The starting design is a 68-residue helical minibinder with no well-defined place to sit on its target, a bacterial thioesterase domain-containing protein. Nothing here comes from an experiment: all structures and effects on binding are computed.

Target: MPEPLAGAREMWAADAASAGLGMRVEDLGEGRAVVSMVVRDDMVNGHDLCHGGLIASLADSAFALACNSHGPVTVAAGFSIDFLEPARLGQVLRAEAREVSLRGRSGVYDVTVRADDPAVGEVIAVFRGRSRSLGRPVGSGDGAG

Starting binder: SALAARIERVKRQSPRAREVVEQFLDSIRRRYAGRPPTTPAELREVARKIRINLDFVERLGDEGLGVR

Each mutant is compared with the parent, the best design up to that point.

## Mutant 1: F56N

Should F56N be made, recognition of the target is predicted to improve. Asn56, in the binder's third helix, hydrogen-bonds to the backbone of target Gly90, and the design now has a defined pose. An amide can pair with an exposed strand backbone in a way that phenylalanine cannot, which probably helps locate the helix. This mutant becomes the parent.

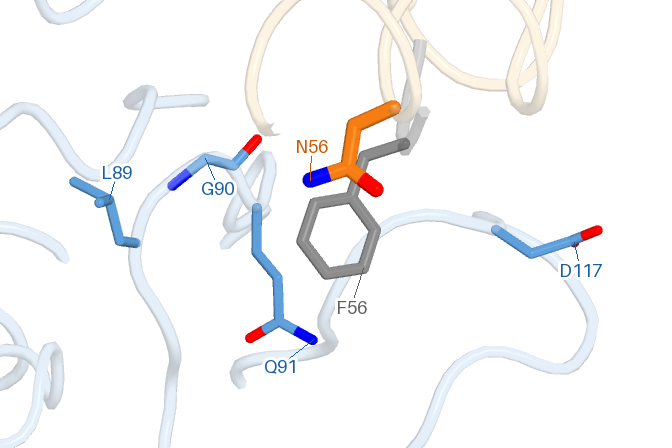
F56N near target Leu89, Gly90 and Gln91, with the old side chain gray, the new one orange and target residues blue. Each close-up shows one of several predicted models, with close polar atoms joined by dashes; the text goes by what most predictions agree on, which may be fewer bonds.

## Mutant 2: V20A+R31V+N56T

Predicted binding after V20A+R31V+N56T is weaker. In the parent's second helix, Val20 rests against target Val38, while Arg31 forms a salt bridge and a backbone hydrogen bond with target Asp41. The mutant shrinks both, alters the Asn56 anchor and has no reliable pose. Any of the three could be responsible, and none is kept.

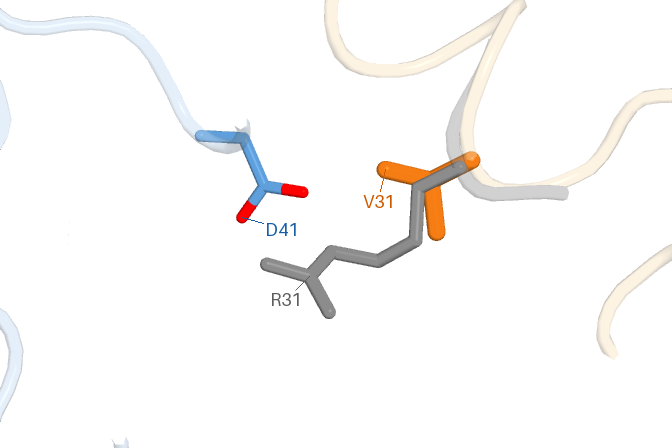
R31V beside target Asp41, with the mutant overlaid on the parent's pose.

## Mutant 3: F24V+E63D+G64A

If F24V+E63D+G64A is applied, binding is expected to go down sharply. The parent's Phe24 lies against target Arg40 and Leu89, its Glu63 grazes target Pro118, and its Gly64 backbone hydrogen-bonds to target Arg94. The mutant finds no convincing position and is dropped. Losing the broad aromatic ring is a plausible cause, though it is not tested alone.

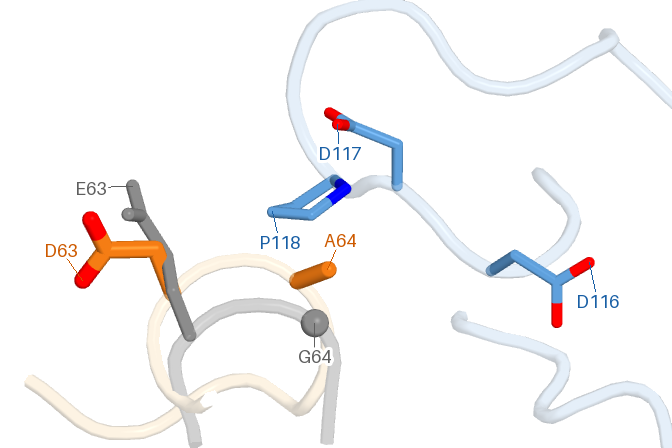
G64A and E63D near target Asp116, Asp117 and Pro118.

## Mutant 4: F24I+R31N+G64R

F24I+R31N+G64R renders the binder less potent in the prediction, and its placement becomes uncertain. Isoleucine keeps binder position 24 hydrophobic but lacks the flat ring, while Asn31 cannot form the salt bridge to target Asp41. Arg64 also adds bulk to the binder's loop. All three may contribute, and the parent stays.

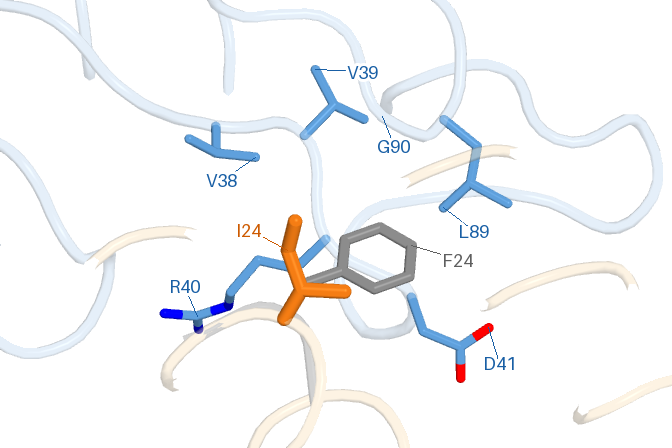
F24I among target Val38, Arg40 and Leu89, with the mutant laid onto the parent's pose.

## Mutant 5: S27D+R68Y

For S27D+R68Y, the computed verdict is strongly destabilizing for binding. The parent's Ser27 nestles against the target loop from Arg40 to Asp42, hydrogen-bonding to the Asp41 backbone, whereas its Arg68 only brushes the target. An aspartate facing two target aspartates would likely be repelled, which may explain why no clear pose survives. The pair is discarded.

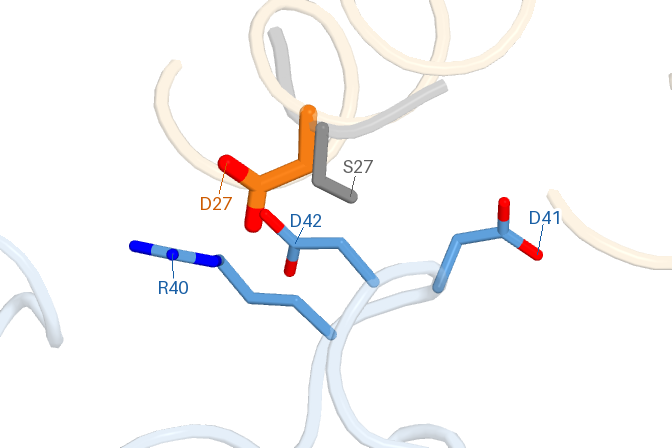
S27D by target Arg40, Asp41 and Asp42, with the mutant superimposed on the parent's pose.

## Mutant 6: S27R+L60N

Should S27R+L60N be made, predicted recognition deteriorates badly, and the binder again fails to settle. Arginine's charge suits the acidic target loop, but it may be too large for the space Ser27 occupies. Meanwhile, polar Asn60 replaces a leucine that leans on target Val92 and Asp116. The two effects cannot be separated, and the parent stands.

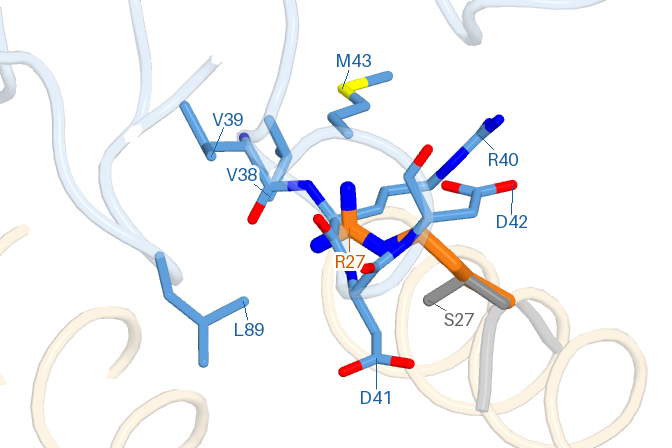
S27R near target Arg40, Asp41 and Asp42, with the mutant placed on the parent's pose.

## Mutant 7: V20I+N53L+L65F

Modelled binding after V20I+N53L+L65F is much stronger. Binder Ile20 keeps the contact with target Val38. Leu53 settles onto target Gly90, whereas Asn53 had no steady partner, and Phe65 presses against target Val92, which Leu65 only skimmed. The binder's unchanged Gln23 also gains contact with target Val38 and a hydrogen bond to Arg40.

Fuller hydrophobic coverage of the target's strands seems the likely reason, with the credit shared. All three replacements carry forward.

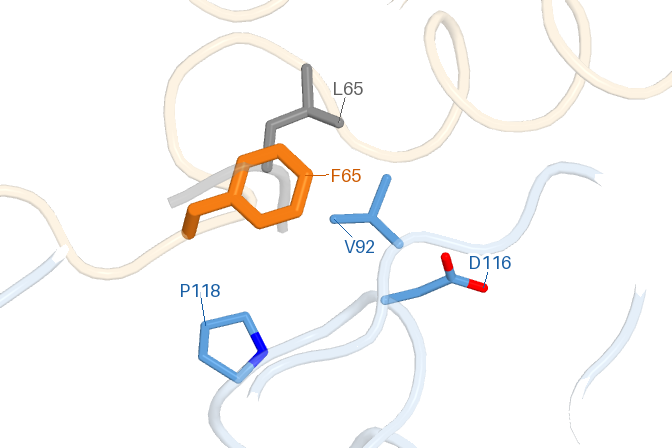
L65F near target Val92, Asp116 and Pro118, with the old binder overlaid on the new pose.

## Mutant 8: L53Y

If L53Y is applied, binding is predicted to fall steeply. Binder Leu53 sits on target Gly90, and tyrosine at this position is enough to leave the pose unresolved. Because glycine has no side chain, the helix can approach closely, and a long, rigid ring with a polar tip probably does not fit. Leucine stays.

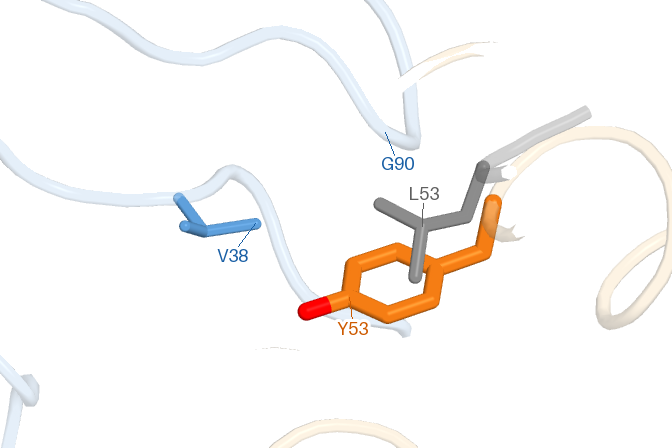
L53Y beside target Val38 and Gly90.

## Mutant 9: F24H+R31H+R68H

F24H+R31H+R68H is expected to render the binder far less potent. Histidine offers a smaller, more polar ring than Phe24 to target Arg40 and Leu89. Being mostly neutral, it is also a poor substitute for Arg31 opposite target Asp41. Binder Arg68 has no stable contact to lose, so the other two replacements are likelier to explain the uncertain docking. The parent is retained.

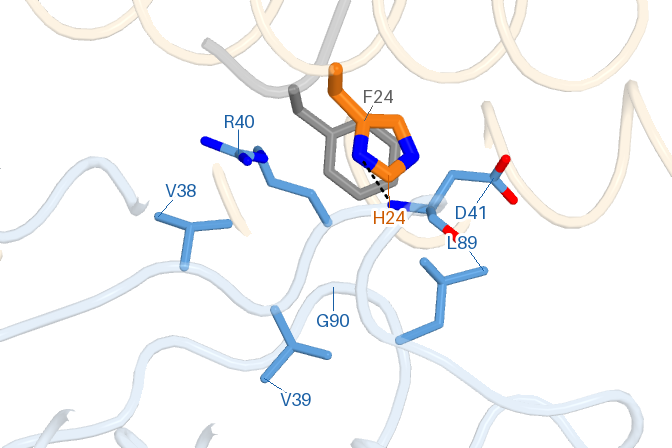
F24H among target Val38, Arg40 and Leu89.

## Mutant 10: A41R+N56R+G64A

The predicted verdict on A41R+N56R+G64A is destabilizing for binding. Binder position 41 has no steady contact before or after. Arg56 trades asparagine's hydrogen bonds with target Gly90 and Asp116 for packing against Gly90 and Gln91 and a salt bridge to Asp116. The Ala64 backbone bonds to target Arg94, but binder Leu60 loses target Val92. The new contacts apparently fail to repay those lost, and the mutant is set aside.

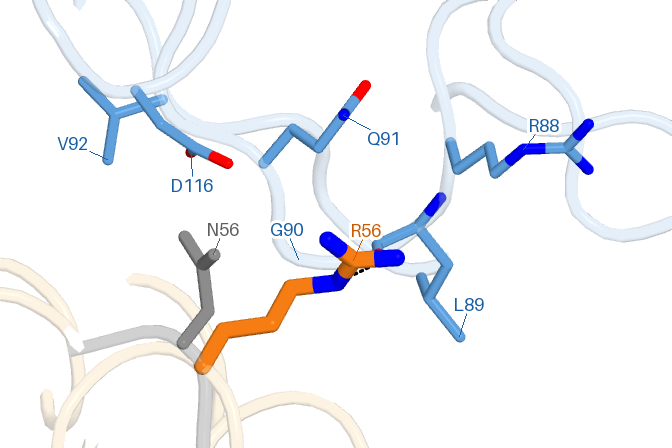
N56R near target Gly90, Gln91 and Asp116.

## Mutant 11: G66I+V67D

Should G66I+V67D be made, recognition is expected to improve. Both positions lie in the binder's tail, which makes only glancing contact here. Afterward, Ile66 just reaches target Arg94, and Asp67 has no consistent partner, so their own contacts do not explain the gain. Neighboring Phe65 does acquire packing against target Pro118, suggesting an indirect effect on the tail's shape. This is the new parent.

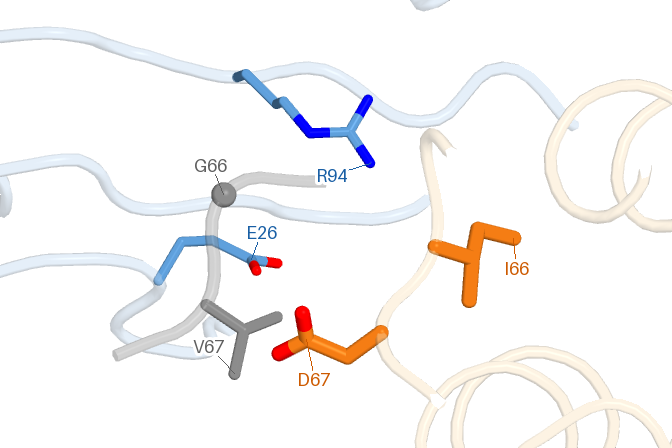
V67D and G66I near target Glu26 and Arg94, with the old binder laid onto the new pose.

## Mutant 12: L60V

Computed binding after L60V is weaker. Binder Leu60 spans target Val92 and Asp116, while the shorter valine reaches only Asp116. Binder Asn56 also loses its hydrogen bond to that aspartate. New contacts, from Asn56 to target Gly90 and from binder Arg16 to the backbone of target Ser36, do not compensate. Leucine's reach appears to matter, and it is kept.

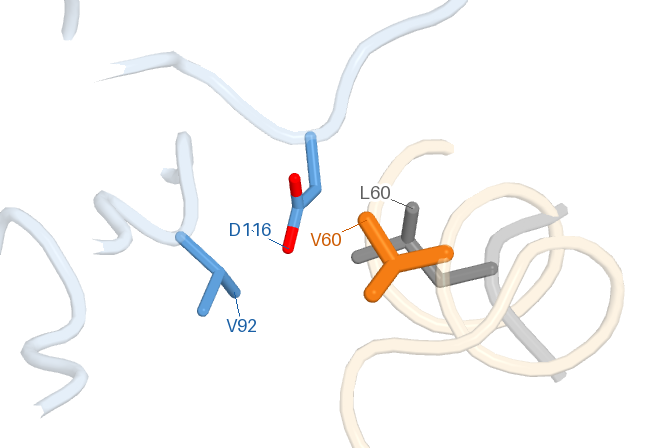
L60V beside target Val92 and Asp116.

## Mutant 13: I28R+K49H

If I28R+K49H is applied, predicted binding goes down a long way. The parent's Ile28 and Lys49 converge on target Asp41 from different helices, with the lysine forming a salt bridge and also touching target Leu89. Histidine probably cannot maintain that bridge, and Arg28 may crowd the site. The mutant has no dependable pose and goes no further.

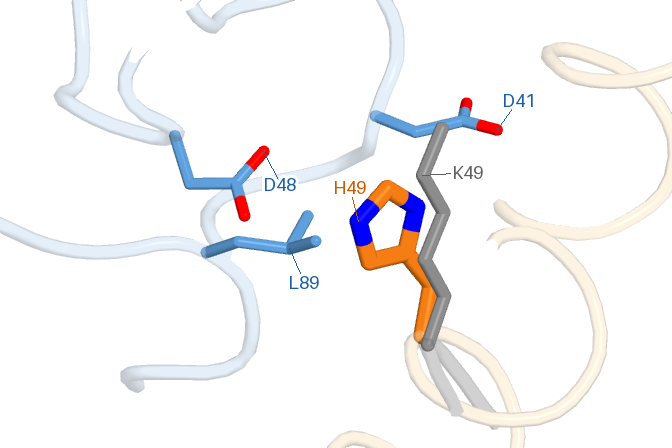
K49H near target Asp41, Asp48 and Leu89.

## Mutant 14: N56G+F65I

N56G+F65I renders the modelled binder much less potent. Gly56 gives up the hydrogen bonds to target Gly90 and Asp116 and may loosen its helix. Ile65 merely grazes target Asp116, whereas Phe65 lay against Pro118 and bonded through its backbone to Arg94. Binder Arg59 loses its salt bridge to target Asp116 too. These losses likely add up, and the parent remains.

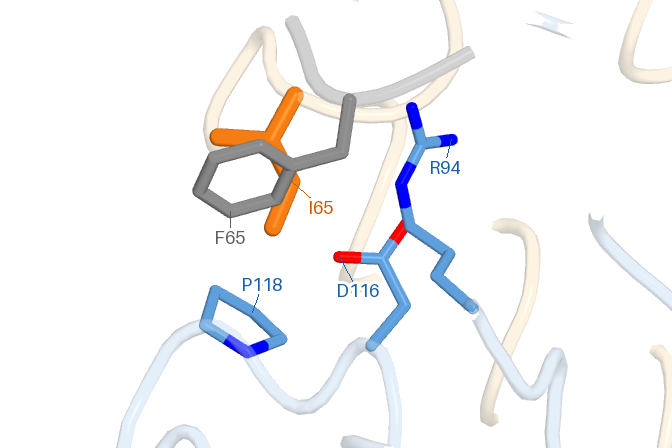
F65I near target Arg94, Asp116 and Pro118.

## Mutant 15: N56R+F65K

For N56R+F65K, the prediction is a large destabilization of binding. Arg56 forms a salt bridge with target Asp116, touches Gly90 and Gln91, and bonds to the backbone of Leu89 instead of Gly90. Lys65 leaves target Pro118 and Arg94 for a salt bridge with Asp117. Elsewhere, binder Arg31 loses its hydrogen bond to the backbone of target Asp41.

Surface charge pairs compete with water, so they may be worth less than the contacts they displace. Neither replacement is adopted.

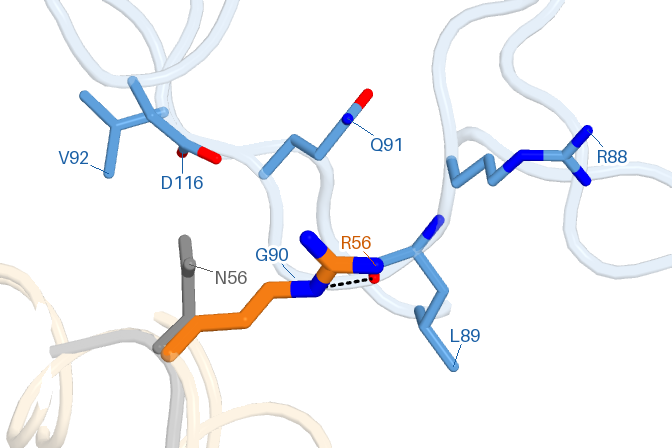
N56R among target Leu89, Gly90, Gln91 and Asp116.

## Mutant 16: G61L+E63A

Should G61L+E63A be made, modelled recognition improves. Neither position has a steady target contact in the parent. Leu61 still has none, but Ala63 now meets target Pro118, and binder Phe65 adds contact with target Asp116. The gain comes despite binder Asn56 and Arg59 losing their polar links to Asp116, and Phe65 its bond to target Arg94.

Leucine and alanine both favor helices, and removing glutamate may ease repulsion near the acidic target loop. Both replacements are kept.

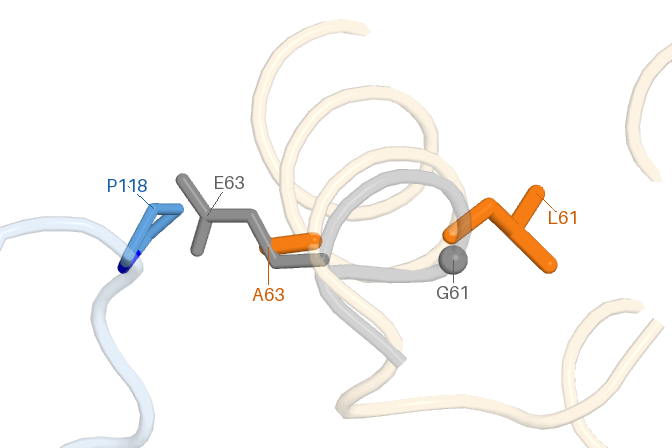
E63A and G61L with target Pro118.

## The resulting design

Mutant 16 is the best design overall, with predicted binding far stronger than at the start. It carries V20I+N53L+F56N+G61L+E63A+L65F+G66I+V67D.

Final binder: SALAARIERVKRQSPRAREIVEQFLDSIRRRYAGRPPTTPAELREVARKIRILLDNVERLLDAGFIDR

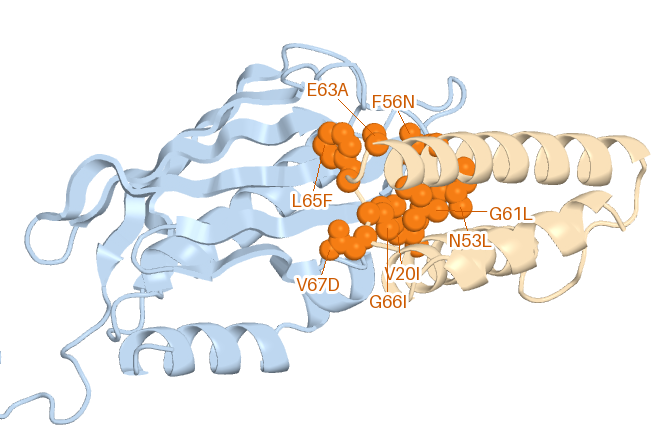
The whole final complex, with the target pale blue, the binder pale orange and side chains that differ from the start as orange spheres.

## What this target wants

The predictions favor two helices with a fitted hydrophobic face: Ile20 on target Val38, Phe24 and Ile52 on target Leu89, Leu53 on target Gly90, and Leu60 on target Val92. Asn56 supplies a hydrogen bond to the Gly90 backbone and is the only replacement shown to help on its own. Farther along, a small Ala63 and an aromatic Phe65 cover target Pro118.

Around this face, the favored design matches charges. Binder Arg31 and Lys49 pair with target Asp41, while the small, polar Ser27 bonds to its backbone. Binder Arg16, Glu19, Arg30 and Arg48 pair with target Glu26, Arg24, Asp42 and Asp48 respectively, though no mutant tests these pairs.

The clearest things to avoid are tyrosine at binder position 53 and the shorter valine at 60. With less certainty, since they come from combined replacements, the predictions also disfavor replacing Phe24 or Phe65, charging position 27, removing the positive charges around target Asp41, and trading Asn56 for arginine, even when that creates a salt bridge.